# Substitutions in a nanobody directed at CopZ

The target was the copper chaperone CopZ from Bacteroidota.

Target sequence: MKTLQFTTNINCNCCVAAVKPLLDKESRIQKWHVATGEPQKTLTIETEELNTSDIQSLVGRAGFNAQPR

Starting nanobody, numbered sequentially rather than by an antibody scheme: QVQLQESGGGLVQAGGSLRLSCAASGRTEDIHSMGWFRQAPGKEREFVAAISVYDGDTKYVDSVKGRFTISRDNSKNTVYLEMNSLKPEDTAVYYCGARDFGGRNWERESDYDYWGQGTQVTVSS

Backbone model:
Amino acid sequence: MKTLQFTTNINCNCCVAAVKPLLDKESRIQKWHVATGEPQKTLTIETEELNTSDIQSLVGRAGFNAQPR
Amino acid sequence: QVQLQESGGGLVQAGGSLRLSCAASGRTEDIHSMGWFRQAPGKEREFVAAISVYDGDTKYVDSVKGRFTISRDNSKNTVYLEMNSLKPEDTAVYYCGARDFGGRNWERESDYDYWGQGTQVTVSS
């Protein structure tokens, strides 16, 4: 199990609701969290198999940006 | 720290209705979903229903679909369970739970870190 963190532009509950279906559909993501109350809007991903590039692609399909920290 | 306080339990005849409430306080901005579990005497705690804070998406155990409705009031950080057409097998202590992350398996009890004290629901035949 590894933890990946990203700075994102996921800045509101509507934005979180937009990424949720894509993150939840991915069976290789065990847990995810978006800290919308923080300036960096940190997305935290727990996964055994996925890498930062995979997460950037998923977030991009929802219309948002994720930069690895 | 998140604190959960349940209310609304009681005694009701079969076919009747009850509405449970769960009020969240503390660091409620960290909550991603809230749910209801129930435990009958001598049985394990089982999942009943859950709701997403973000989009109101819901999940129900099959045995309560069409009879129970989970809903939320974002302005009060409160989740409700409207229970209709109650049956004696619905008798249990109902617990409200909250988790601070997203993901699959909303029904997994071990993923919920915050719990209320429980409220007794008794359905007489």

All structures and binding outcomes described here are computational estimates, and none has been measured.

## 1. Candidate Y54I

Y54I, in the nanobody's CDR2 loop, was predicted to be neutral, so the starting design remained the template. Tyrosine had packed against target helix residues N13, V16 and A17. Isoleucine kept the last two and exchanged N13 for K20, while binder W106 lost its contact with that lysine. The gains and losses may have balanced.

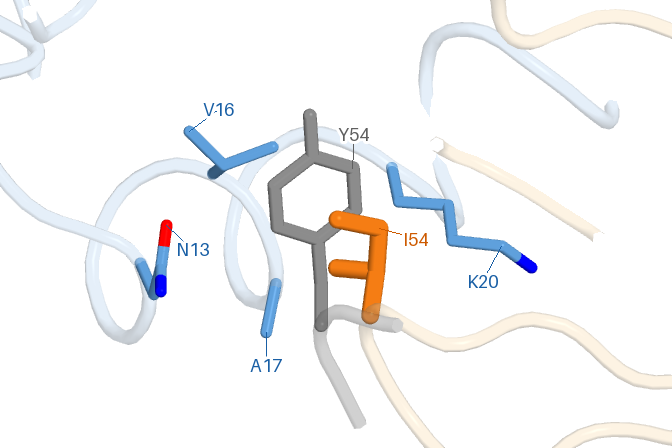
Y54I, with the old side chain in gray, the new one in orange, and target N13, V16, A17 and K20 in blue. These views use one predicted model apiece and draw its polar contacts as dashes; some don't hold up in repeat predictions, and the text doesn't count them.

## 2. Candidate Y54F

Y54F was predicted to boost binding and became the template. Phenylalanine retained all three helix contacts and also reached target W32, suggesting that this largely nonpolar patch suited a ring without a hydroxyl. Binder H32 gained a hydrogen bond to the backbone of target V34, although binder W106 lost contact with target K20.

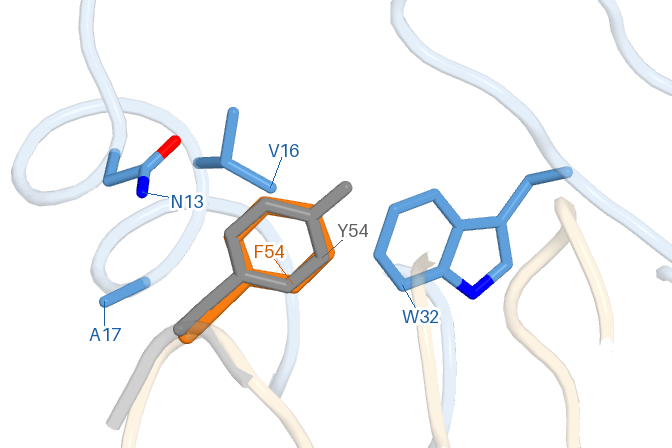
Y54F beside target N13, V16, A17 and W32.

## 3. Candidate D57L

With D57L in CDR2, predicted affinity decreased. Aspartate had formed a salt bridge with target K20, which the uncharged leucine only grazed. The bond from binder H32 to target V34 and the packing of binder F54 against target W32 also disappeared, so the cost may have extended beyond the missing charge.

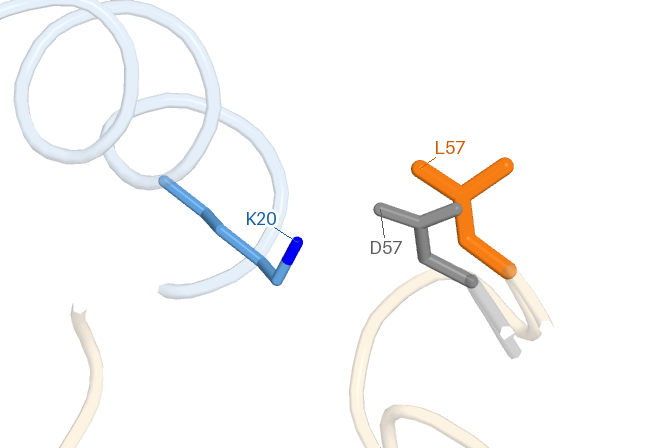
D57L beside target K20.

## 4. Candidate F101E

F101E, in CDR3, ranked far lower than the template. Phenylalanine had rested against target strand residue K31. Although glutamate can pair with lysine, this candidate could not be placed reliably on the target. The ring may have supplied nonpolar packing that a carboxylate could not replace.

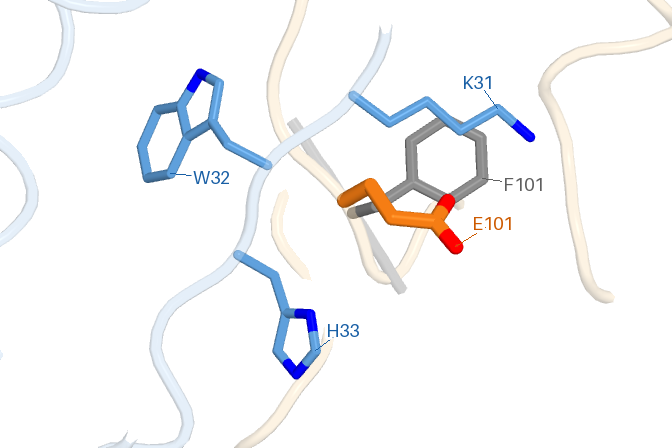
F101E with target K31, W32 and H33.

## 5. Candidate D30S+D57E

The predicted effect of D30S+D57E was positive, and both substitutions entered the template. In CDR1, position 30 made only marginal contact with target H33 before and after. The longer E57 preserved the salt bridge to target K20, despite lying near the like charge of target D24. These contacts did not explain the gain, and neither substitution was tested alone.

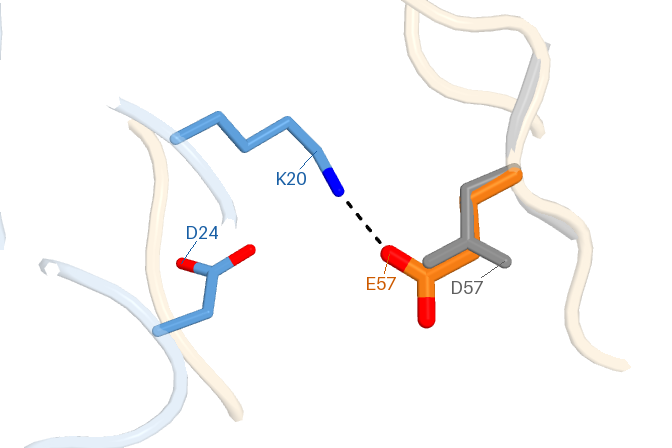
D57E with target K20 and D24.

## 6. Candidate F101K+G102S

F101K+G102S was predicted to be strongly deleterious. In the template, F101 packed against target K31, and G102 formed a hydrogen bond with target W32 from backbone to backbone. The candidate gave no dependable binding geometry, and either CDR3 substitution could have been responsible.

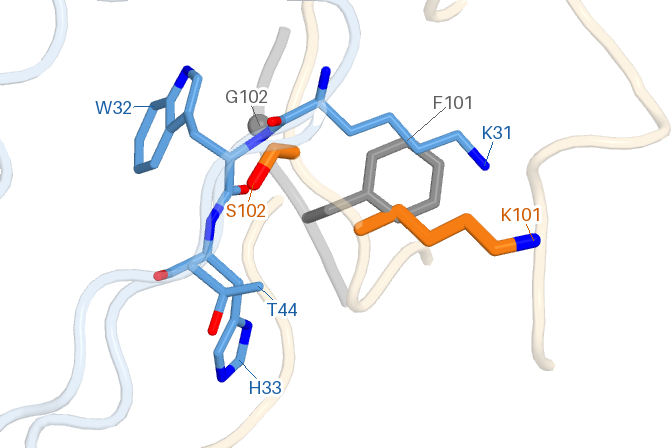
F101K+G102S laid onto the template's pose, with target K31, W32, H33 and T44.

## 7. Candidate G102W

Predicted affinity decreased sharply with G102W. Glycine had bonded to the main chain of target W32, whereas the tryptophan variant's placement was uncertain. Backbone pairing requires a close approach, which a large indole ring plausibly obstructed.

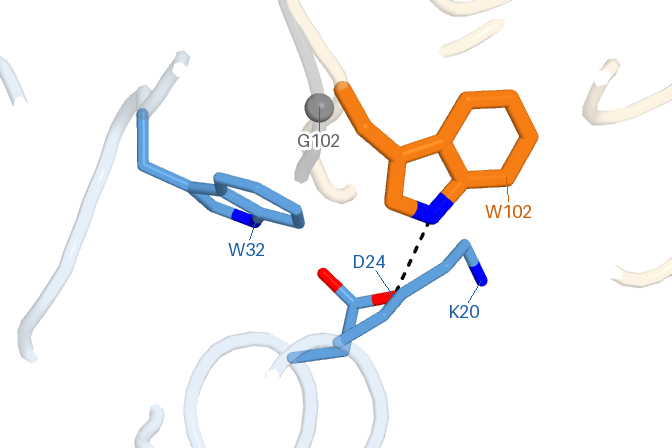
G102W with target K20, D24 and W32.

## 8. Candidate F54A

F54A was predicted to diminish binding greatly. Alanine still touched target V16 and A17 but no longer reached N13 or W32. A methyl group was apparently too small to cover the patch that the ring had spanned.

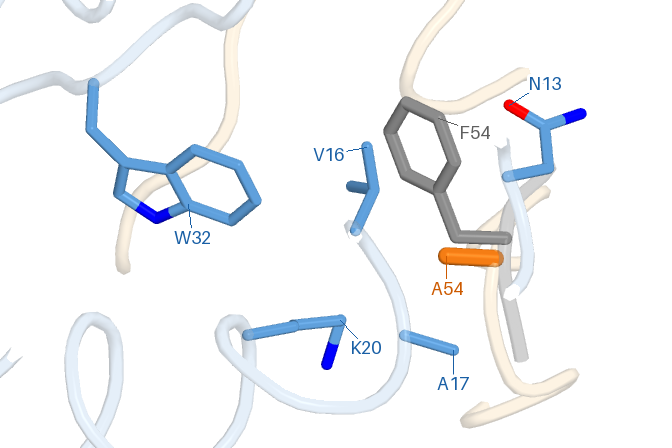
F54A among target N13, V16, A17, K20 and W32.

## 9. Candidate F54Y

The reversion F54Y ranked far lower. Tyrosine kept the contacts with target N13, V16 and A17 but lost W32, and binder H32 lost its hydrogen bond to target V34. These were the two contacts gained in candidate 2, supporting the inference that the hydroxyl was poorly accommodated.

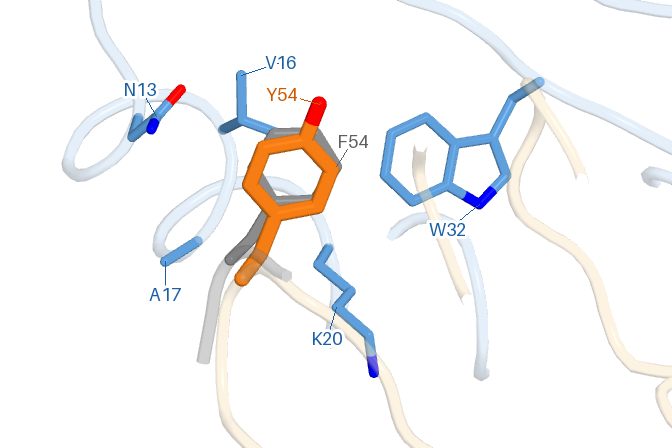
F54Y with target N13, V16, A17, K20 and W32.

## 10. Candidate F54L+R104K

For F54L+R104K, the predicted effect was strongly negative. Leucine contacted target V16, A17 and K20 but missed N13 and W32, and the bond from binder H32 to target V34 was lost. In CDR3, R104 had only brushed target D24 and S27, whereas K104 packed against S27 and formed a main-chain hydrogen bond with target Q30. Losing the ring may have outweighed these additions, but the two effects could not be separated.

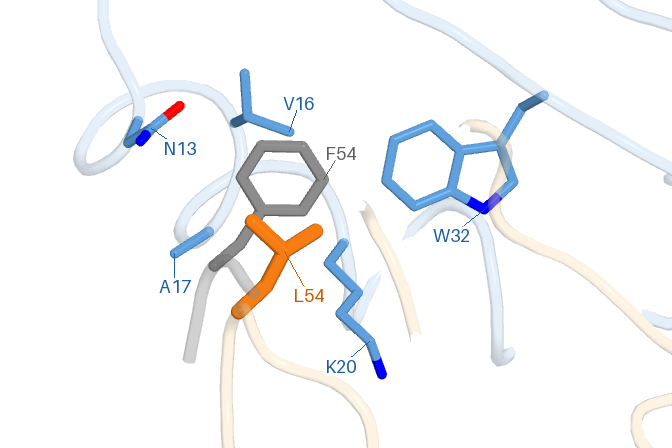
F54L with target N13, V16, A17, K20 and W32.

## 11. Candidate G102Y

G102Y was predicted to be highly deleterious. No trustworthy arrangement emerged to show whether the backbone bond to target W32 survived. As with tryptophan, the likely difficulty was added bulk or the loss of a conformation favored by glycine.

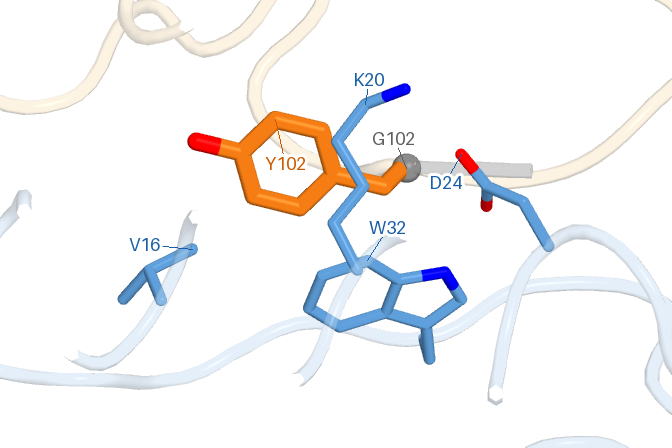
G102Y with target V16, K20, D24 and W32.

## 12. Candidate F101K

F101K alone ranked far lower, so it was sufficient for a large loss without G102S. The complex was too uncertain to interpret, although lysine would have put a positive charge where the ring had met target K31. Because glutamate also fared badly, lost aromatic packing was a more consistent explanation than repulsion alone.

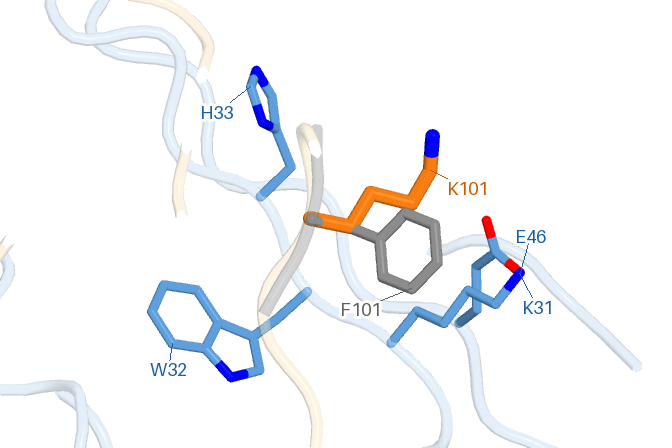
F101K with target K31, W32, H33 and E46.

## 13. Candidate F54I

F54I was predicted to diminish binding, though less severely than F54A. Isoleucine retained target V16 and A17 and added K20, but gave up N13 and W32. Binder H32 again lost its bond to target V34. A branched nonpolar side chain seemed to replace the flat ring only in part.

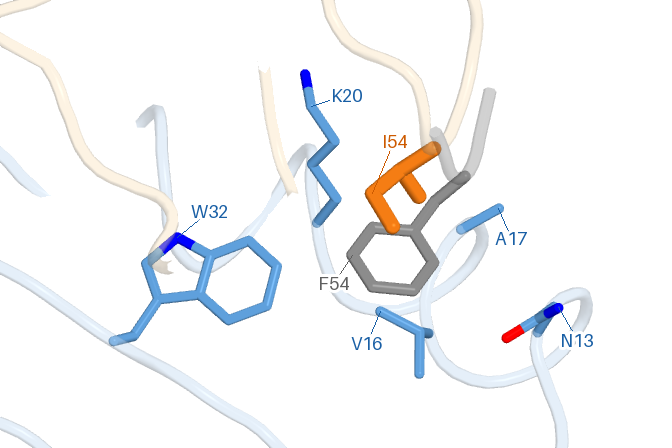
F54I among target N13, V16, A17, K20 and W32.

## 14. Candidate F54S

With F54S, predicted affinity decreased steeply. Phenylalanine had linked the target helix to target W32, whereas the serine variant had no well-defined bound position. Small and polar, serine probably offered too little nonpolar surface for this patch.

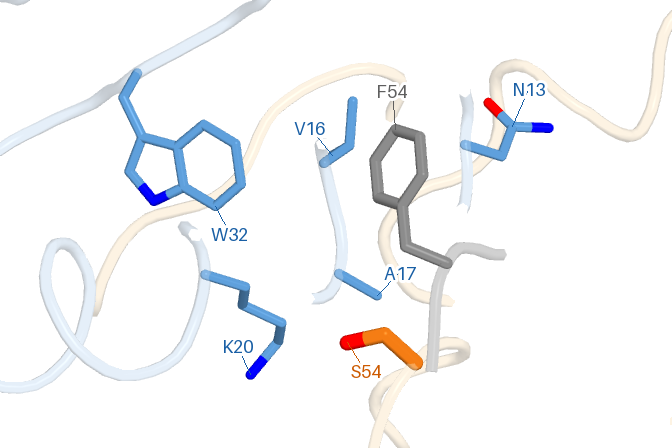
F54S with target N13, V16, A17, K20 and W32.

## 15. Candidate G102R

G102R had a strongly negative predicted effect. Unlike the template, with its backbone bond to target W32, this candidate could not be modelled reliably in complex. Flexible arginine thus behaved like the aromatic replacements, suggesting a constraint of space or backbone shape.

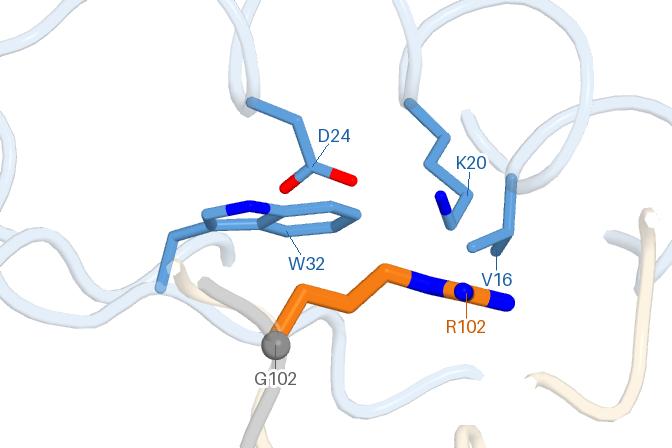
G102R with target V16, K20, D24 and W32.

## 16. Candidate S33I

S33I, in CDR1, ranked higher and was carried forward. Neither serine nor isoleucine contacted the target consistently, and a salt bridge between binder D111 and target K31 was lost, so the contacts did not account for the gain. Isoleucine might have improved packing within the nanobody.

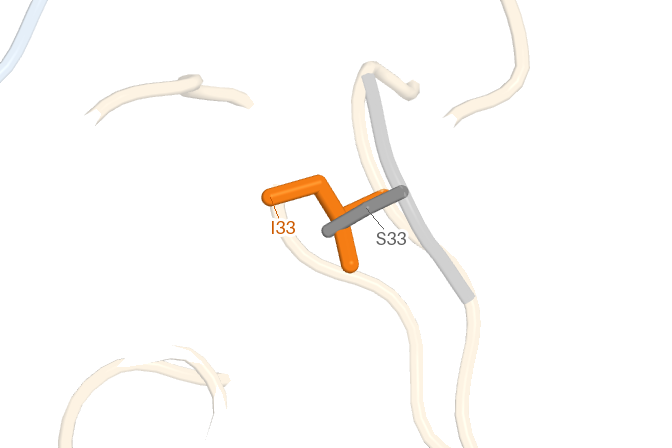
S33I, with no target residue near enough to be drawn.

## 17. Candidate D111E

D111E, in CDR3, was predicted to be beneficial and was retained. Aspartate had scarcely reached target K31 in the template, whereas glutamate formed a salt bridge, probably helped by its extra methylene group. Binder F101 gained packing against target W32 and H33, and binder S30 gained a backbone hydrogen bond to H33. In exchange, binder D100 lost its backbone bond to that histidine, and binder F54 lost contact with target W32.

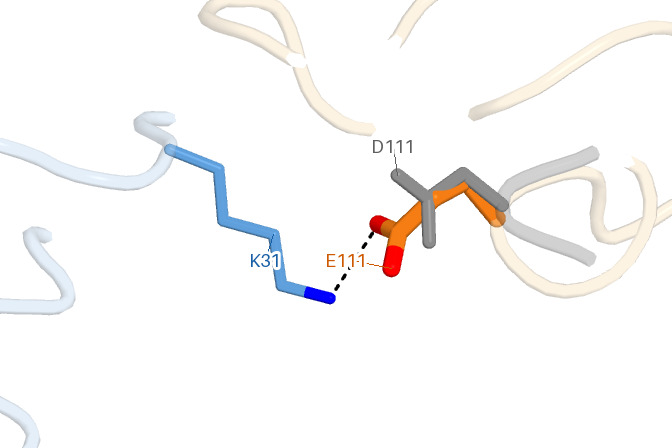
D111E beside target K31.

## The final design

Candidate 17 was the best overall. It carried D30S+S33I+Y54F+D57E+D111E, ranked far higher than the starting nanobody, and had a confidently predicted interface.

Final sequence: QVQLQESGGGLVQAGGSLRLSCAASGRTESIHIMGWFRQAPGKEREFVAAISVFDGETKYVDSVKGRFTISRDNSKNTVYLEMNSLKPEDTAVYYCGARDFGGRNWERESEYDYWGQGTQVTVSS

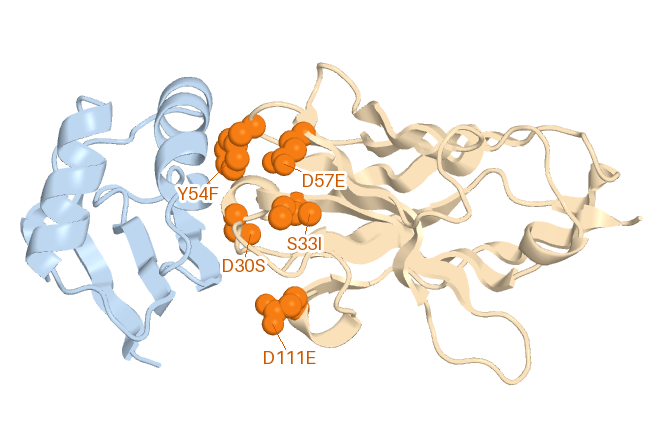
The final complex, with the target in pale blue, the binder in pale orange, and side chains that differ from the start as orange spheres.

## What the predictions favored

The predictions favored phenylalanine at two binder positions. F54 covered target N13, V16 and A17, and outranked tyrosine, isoleucine, alanine and serine. Its contact with target W32 was absent from the final design, so that contact was apparently not essential. F101 lay against target K31, W32, H33 and T44.

Glycine was favored at binder position 102, where the backbone paired with target W32. Binder H32 packed against target W32, H33 and V34 and bonded to the V34 backbone, while binder R104 bonded to the backbones of target D24, E26, I29 and Q30. Neither H32 nor R104 was varied alone, so their side-chain preferences remained open.

Acidic binder residues met the target's lysines, with D55 and E57 at K20 and E111 at K31. Glutamate was preferred to aspartate at 111, whereas E57 was supported only jointly with S30. Isoleucine was favored over serine at binder position 33 without steady target contact.

The changes to avoid, by these predictions, were removing or hydroxylating the ring at 54, exchanging the acid at 57 for leucine, placing either charge at 101, and adding a bulky side chain at 102.